# Fitting a minibinder to a greasy patch with a charged rim

The target site on this bacterial DUF4911 domain-containing protein mixes two kinds of chemistry. Aromatic and aliphatic side chains form a hydrophobic patch, while glutamates, an aspartate and arginines lie close by. A binder has to cover the patch without stranding those charges away from water.

Target sequence: MIHSPPSTSGNHLECLTRKVFRVDRRDIAYFRFTLESYAGMAMVTTLDPGPALVAVLIAPGCEDTVLEVVEALRQEEGLAIDAEKEIHNINKLL

Starting minibinder, 64 residues: RIPLNPEPMVEKIKEYLESGGDDDDDEFDESIEEIVERLQRRFGDDSPELQQLIKKFRKKKKKK

In silico complex, binder last:
């Protein structure tokens, strides 16, 4: 468990990475089941059932694996998953 | 390398079946049917364990 340099007084004890995906409502259950079936890798929470925004809390060191699983779901299963890959400029400005 | 490994998913389905089919959780039960169908489509040829489990799941559903 590695904390950030103490250049700020923020809370940097969290080791989890949080990524947001837009997942078709019909695919949420399969998306969650798949990711949560790997013990200790990720936890899936629905942020908004309307547009179907889903947050994935990723354990340290599992980020690449989670992204590979998501991509496999998209390519091999045909799930409609949109990652928030370029959204940092829009949402982070707020 | 195949990132989607059927073994964890097979274990989850086995746990569901072992819980006896008390259906107080309707949303999970409806989702599990879709999940099983997708798993069969995805891993059916690659996992004899999954094939056996799916058959068991479908027979249990019929008996209920």
């Amino acid at each position: 468990m590695i904390h950030s340099p103490p250049s700020t007084s923020g809370n940097h004890l969290e080791c989890l990475t949080r990524k947001v995906f837009r997942v078709d409502r019909r695919d949420i259950a399969y998306f969650r089941f798949t990711l949560e079936s790997y013990a200790g890798m990720a936890m899936v929470t629905t942020l908004d059932p309307g547009p179907a925004l889903v947050a994935v809390l990723i354990a340290p060191g599992c980020e690449d694996t989670v992204l590979e699983v998501v991509e496999a779901l998209r390519q091999e299963e045909g799930l409609a998953i949109d990652a928030e890959k370029e959204i940092h400029n829009i949402n982070k400005l707020l | 390398r195949i990132p989607l490994n059927p073994e964890p998913m097979v274990e989850k389905i086995k746990e569901y079946l072992e819980s006896g089919g008390d259906d107080d959780d309707d949303e999970f039960d409806e989702s599990i049917e879709e999940i099983v169908e997708r798993l069969q489509r995805r891993f059916g040829d690659d996992s004899p364990e999954l094939q056996q489990l799916i058959k068991k799941f479908r027979k249990k559903k019929k008996k209920k």

All structures here are predicted, and every effect on binding is computed from them rather than measured. Each trial is compared with the parent sequence, the best design up to that point.

## Trial 1: R1S, I13V and K60W

Together, R1S, I13V and K60W are predicted to be neutral, so the parent sequence stays. In the binder's first helix, valine keeps isoleucine's contact with target Phe33. Position 1 gives up a faint touch on target Glu68, and position 60 has no lasting contact either way. Binder Leu39 loses target Tyr30.

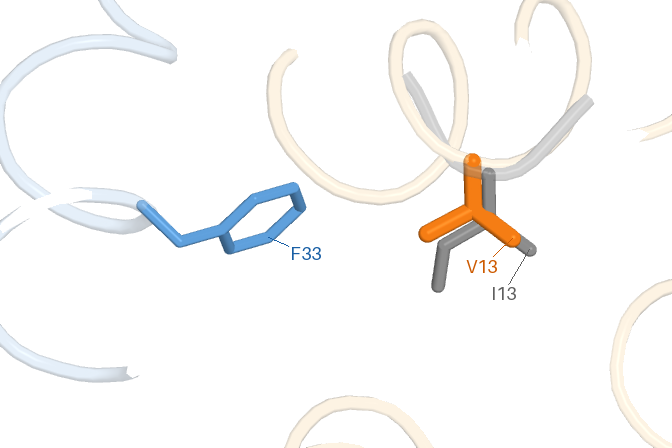
I13V beside target Phe33, with the old side chain in gray, the new one in orange and the target in blue. Only one of the repeated predictions is pictured each time, with dashes for its possible hydrogen bonds; the discussion ignores those that don't recur across predictions.

## Trial 2: I13V

Alone, I13V is predicted to be deleterious and is dropped. Binder Ile13 rests against target Phe33, whereas the valine variant cannot be placed reliably. Trimming a carbon may loosen that packing, but trial 1 tolerates the same change, so its effect seems to depend on the surrounding sequence.

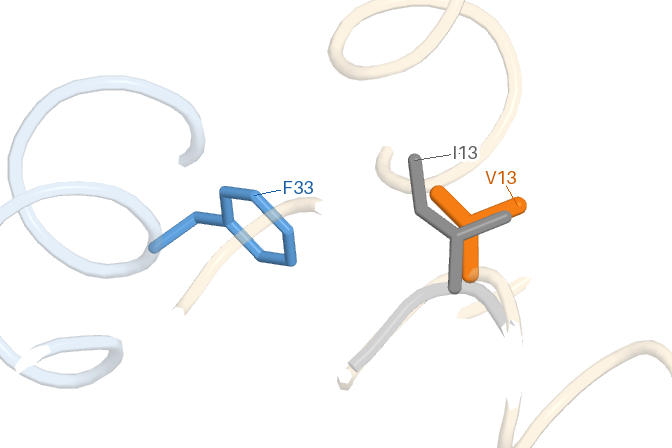
I13V near target Phe33, with the variant laid onto the parent's pose.

## Trial 3: R42M

With R42M, the modelled interface holds level, and the change is not kept. Methionine cannot make arginine's salt bridges to target Glu76 and Glu77. The binder shifts, gaining contacts such as its Met9 with target Tyr30 and losing others such as its Ile35 with target Phe33. The rearrangement may offset the missing charge pairs.

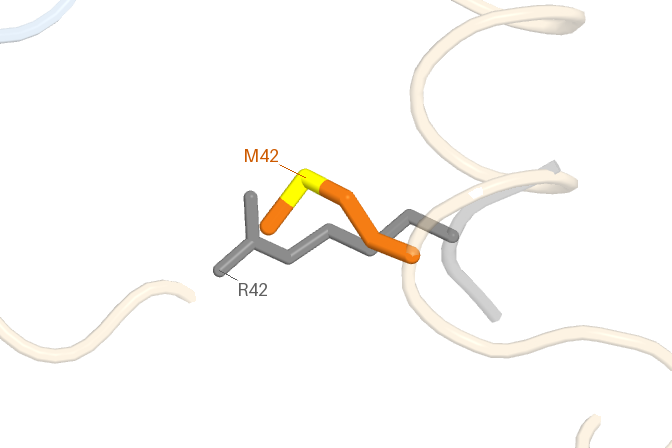
R42M, with the old binder laid onto the new pose and no target residue near enough to draw.

## Trial 4: E27D

E27D is predicted to make no real difference, leaving the parent sequence in place. This second-helix residue gets shorter but stays acidic, and neither version engages the target steadily. Elsewhere, binder Leu4 picks up target Glu77.

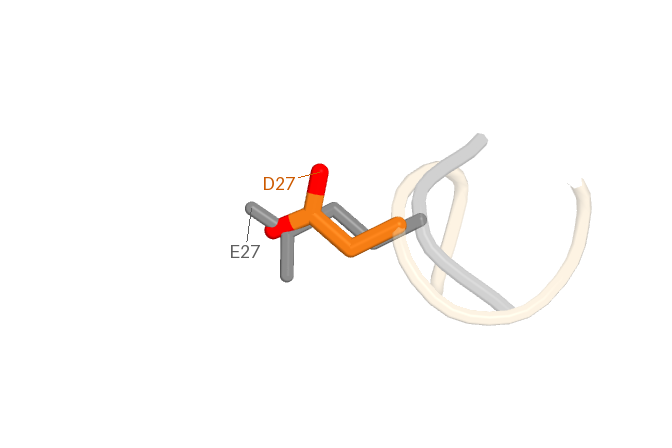
E27D, with no target residue close enough to show.

## Trial 5: L4I, S31V and L39K

The modelled interface deteriorates with L4I, S31V and L39K, which are discarded. In the parent sequence, Leu4 sits against target Val69, Ala72 and Leu73, Ser31 grazes target Ala29, and Leu39 meets target Tyr30. The variant has no dependable placement. Putting a charge into Leu39's hydrophobic contact could be costly, though the changes are not separated.

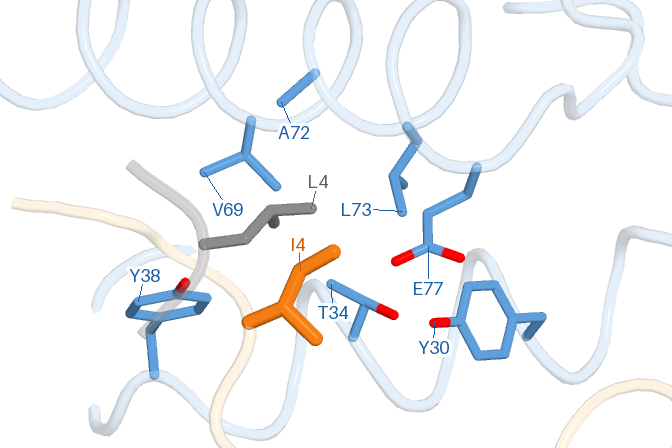
L4I among target Tyr30, Thr34, Tyr38, Val69, Ala72, Leu73 and Glu77.

## Trial 6: R1Y, N5L, E34D and L39M

Combining R1Y, N5L, E34D and L39M is predicted to be deleterious, and none is retained. Beforehand, binder Asn5 has a backbone hydrogen bond to target Tyr38, and binder Leu39 lies against target Tyr30. The other two positions make little or no contact. Afterwards, the binder's position is too uncertain for contacts to explain the result.

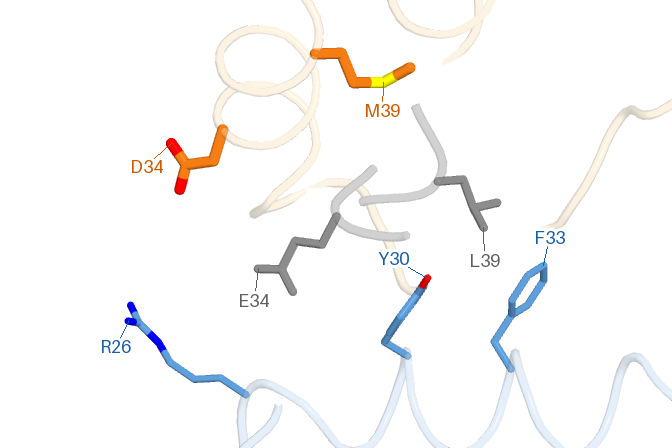
L39M and E34D laid onto the parent's pose, near target Arg26, Tyr30 and Phe33.

## Trial 7: P3F, R38V, L39R and R42Q

P3F, R38V, L39R and R42Q make the modelled interface deteriorate, so the parent sequence stands. No trustworthy pose emerges. The changes replace binder Pro3, which contacts target Tyr38 and Glu68, remove the arginines paired with target Asp27, Glu76 and Glu77, and put a charge where leucine meets target Tyr30. Disturbing so much of the second helix at once may be responsible.

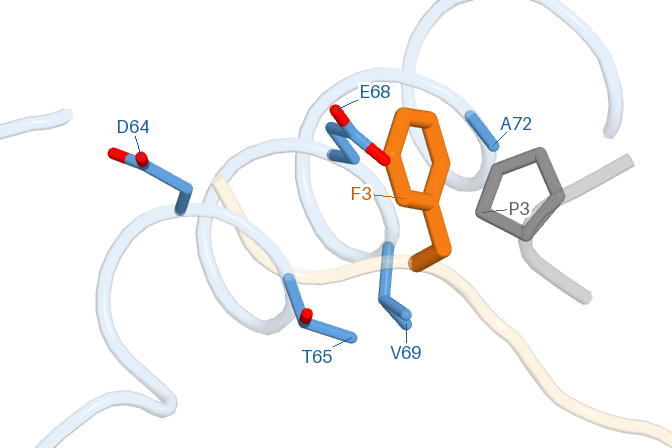
P3F laid onto the parent's pose, with target Asp64, Thr65, Glu68, Val69 and Ala72.

## Trial 8: M9Y, K12G and S31H

The prediction for M9Y, K12G and S31H is deleterious, and they are set aside. Binder Met9 and Lys12 originally lean on target Phe33, the lysine also reaching target Ser37, while binder Ser31 skims target Ala29. The variant finds no convincing position. Glycine may destabilize the helix, and either new ring could crowd the interface.

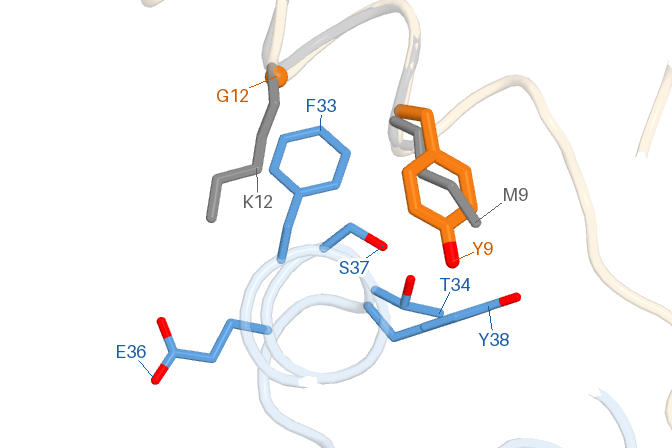
M9Y and K12G laid onto the parent's pose, beside target Phe33, Thr34, Glu36, Ser37 and Tyr38.

## Trial 9: P3F

By itself, P3F is predicted to be neutral and is not adopted. Proline's backbone hydrogen bond to target Tyr38 and packing against target Glu68 give way to glancing contacts with target Tyr38 and Glu76. This suggests that P3F alone does not account for trial 7.

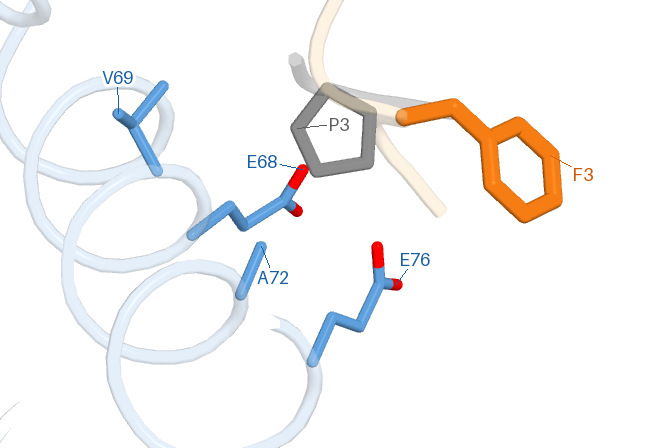
P3F with target Glu68, Val69, Ala72 and Glu76.

## Trial 10: P3L, L4I, P8A and M9I

With P3L, L4I, P8A and M9I, the modelled interface improves, giving a new parent sequence. Binder Leu3 keeps the backbone bond to target Tyr38 and the contact with Glu68, and adds Ala72. Binder Ile4 retains target Ala72 and Leu73, trading Val69 for Thr34 and Glu77. Binder Ala8 largely withdraws from target Ser37 and Tyr38, and position 9 moves from target Phe33 to Thr34.

Elsewhere, binder Phe28 gains target Ala29 and Phe33, while binder Arg38 loses its salt bridge to target Asp27. Branched aliphatic side chains may fit this surface better, but no single change can take the credit.

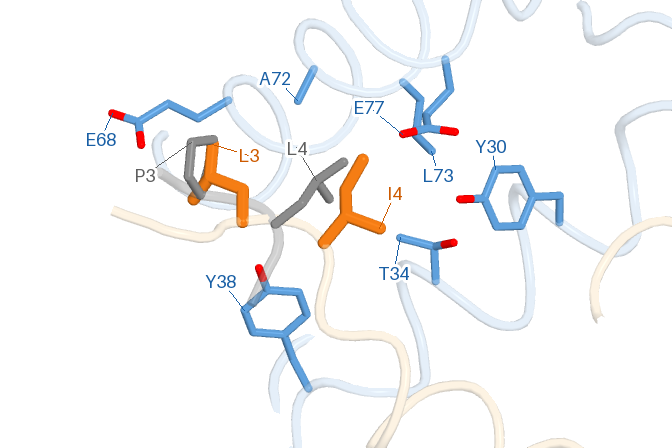
L4I and P3L with target Tyr30, Thr34, Tyr38, Glu68, Ala72, Leu73 and Glu77.

## Trial 11: L3D, Y16L and I32Y

L3D, Y16L and I32Y are predicted to be deleterious and go no further. Aspartate loses binder Leu3's contacts and lands near target Glu76, where the like charges probably repel. Binder position 16 still meets target Phe33 as leucine, but position 32 loses that ring as tyrosine. Either disruption could contribute.

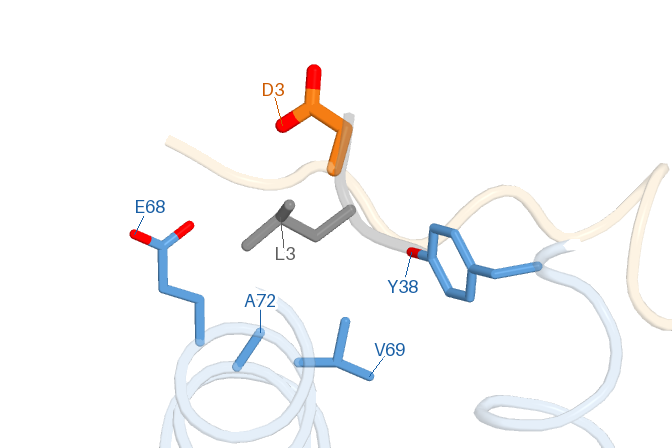
L3D with target Tyr38, Glu68, Val69 and Ala72.

## Trial 12: R1S

R1S alone is predicted to be beneficial and joins the parent sequence. Arginine has no persistent partner here, whereas serine brushes target Glu76. Binder Ile4 also loses target Thr34. These small differences do not clearly explain the gain.

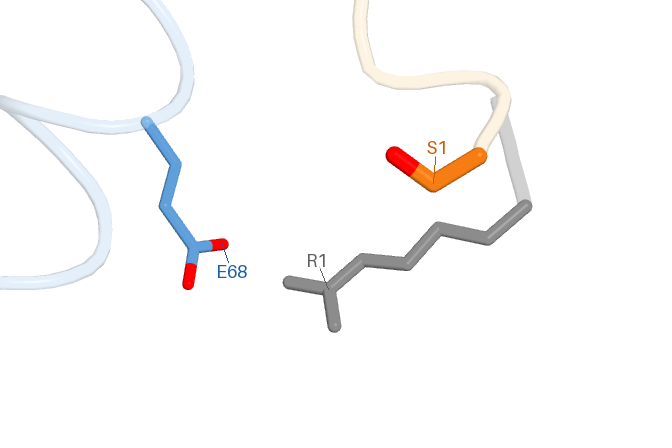
R1S with target Glu68.

## Trial 13: E11R, I13V and I35V

The modelled interface improves greatly with E11R, I13V and I35V, all of which are carried forward. Binder position 11 has no stable contact before or after, position 13 stays on target Phe33, and position 35 keeps target Ala29 and Tyr30 while releasing Phe33.

Binder Ile9 now reaches target Tyr30 and Phe33, and binder Phe28 adds target Ile28, although binder Ile4 loses target Glu77. The smaller valines may let their neighbors settle closer, but an indirect effect of E11R is also possible.

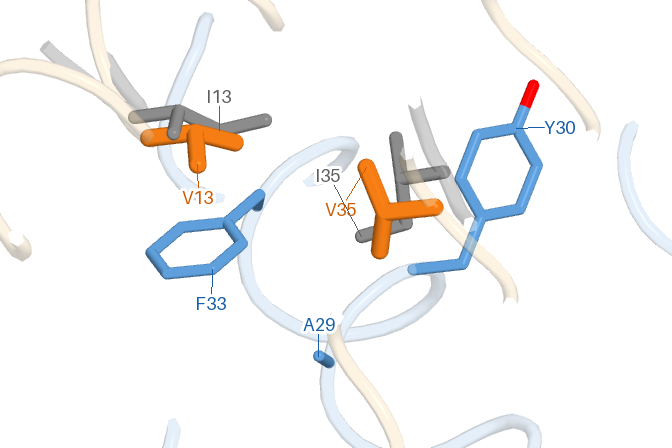
I35V and I13V with target Ala29, Tyr30 and Phe33.

## Trial 14: S31G

S31G is predicted to be deleterious, so serine stays. In the parent sequence, Ser31 now lies against target Arg26 and hydrogen bonds to the backbone of target Ala29. Glycine makes only marginal contact with either. The missing hydroxyl is a likely cause, perhaps alongside glycine's poor helix-forming tendency.

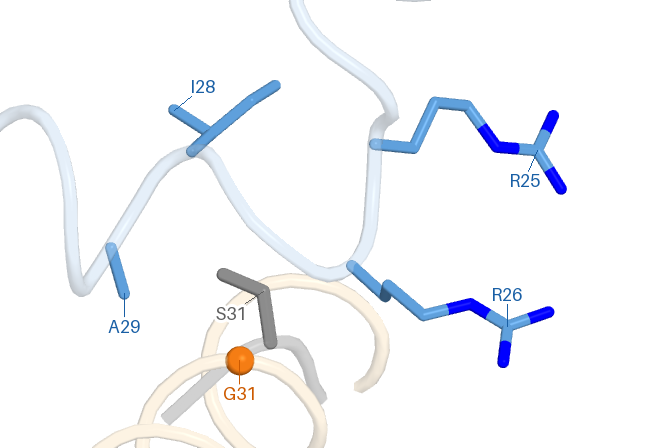
S31G with target Arg25, Arg26, Ile28 and Ala29.

## Trial 15: L3F, I4F, K12L and E34M

Under L3F, I4F, K12L and E34M, the modelled interface deteriorates sharply, and the set is rejected. Binder Phe3 keeps the backbone bond to target Tyr38 but loses Glu68 and Ala72. Binder Phe4 exchanges packing against target Thr34, Ala72 and Leu73 for faint contacts, and binder Ser1 loses the hydrogen bonds it makes to target Glu76 in the parent.

Binder Leu12 adds target Phe33, and binder Met34 replaces a like-charge approach to target Asp27 with packing against Arg26. Since these look helpful, oversized rings in the loop are the likelier problem.

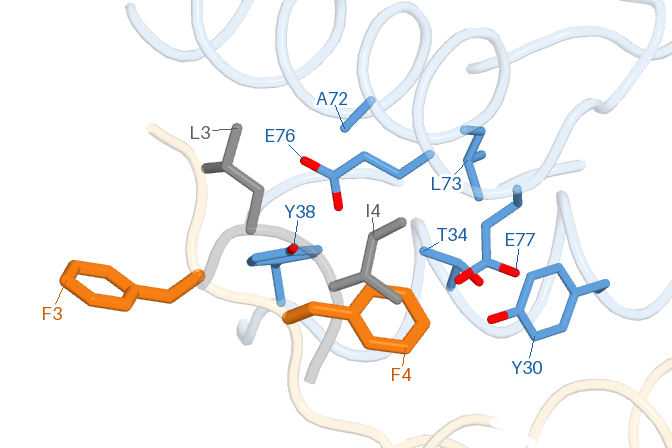
I4F and L3F among target Tyr30, Thr34, Tyr38, Ala72, Leu73, Glu76 and Glu77.

## Trial 16: K12R, Y16F, E27N and E34R

K12R, Y16F, E27N and E34R are together predicted to be deleterious and are left out. Binder Arg12 gains a salt bridge to target Glu36 but approaches the target's positive Arg32. Binder Asn27 loses glutamate's salt bridge to target Arg25.

Binder Phe16 keeps target Phe33 and adds Arg32, and binder Arg34 meets target Arg26. However, binder Phe28 loses target Ile28, Ala29 and Arg32. The lost packing and charge penalties may outweigh the new contacts.

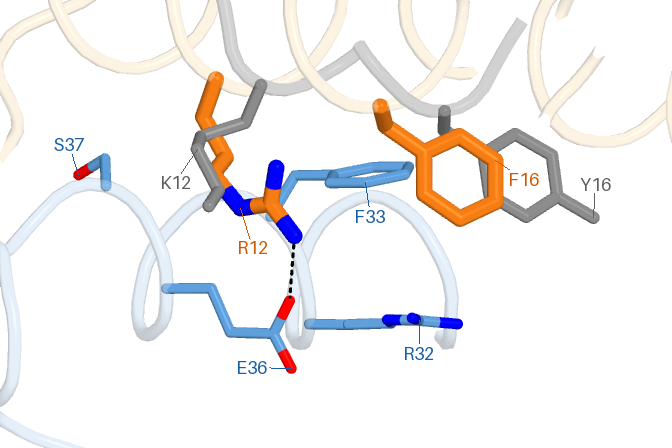
K12R and Y16F with target Arg32, Phe33, Glu36 and Ser37.

## The resulting design

The best design comes from trial 13 and carries R1S, P3L, L4I, P8A, M9I, E11R, I13V and I35V. Its interface is confidently modelled and predicted to be far better than the starting one.

Final sequence: SILINPEAIVRKVKEYLESGGDDDDDEFDESIEEVVERLQRRFGDDSPELQQLIKKFRKKKKKK

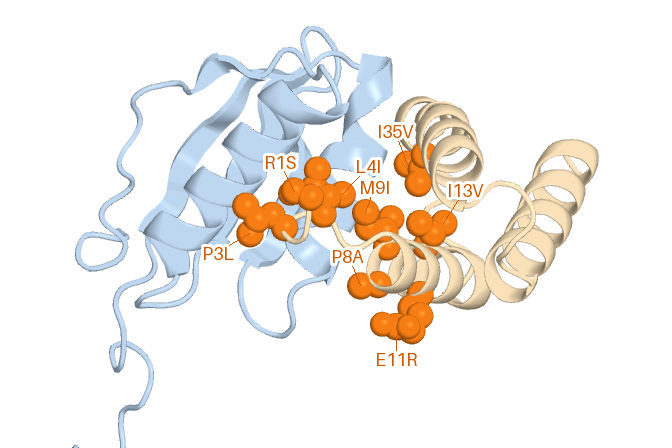
The final complex, with the target in pale blue, the binder in pale orange and side chains that differ from the start as orange spheres.

## What this target wants from a binder

The predictions favor medium-sized aliphatic side chains in the binder's opening loop. Leu3 and Ile4 cover the surface around target Ala72 and Leu73, with a backbone hydrogen bond from position 3 to target Tyr38. A small polar residue, Ser1, hydrogen bonds to target Glu76.

Around target Ala29, Tyr30 and Phe33, the favored arrangement combines the binder's compact Ile9, Val13, Ile32 and Val35 with its aromatic Tyr16 and Phe28. At the rim, the models favor polar partners: binder Ser31 for the target's Ala29 backbone, Glu27 for target Arg25, Lys12 beside target Glu36 and Ser37, and Arg38 and Arg42 for target Glu77, although Arg42 is replaceable in the starting design.

The predictions argue against glycine at binder position 31. Less certainly, because these come in groups, they disfavor an acid at 3, paired phenylalanines at 3 and 4, tyrosine at 32 and replacing Leu39. Each preference needs checking in context, since I13V is predicted to be deleterious alone in the starting design yet belongs to the best one.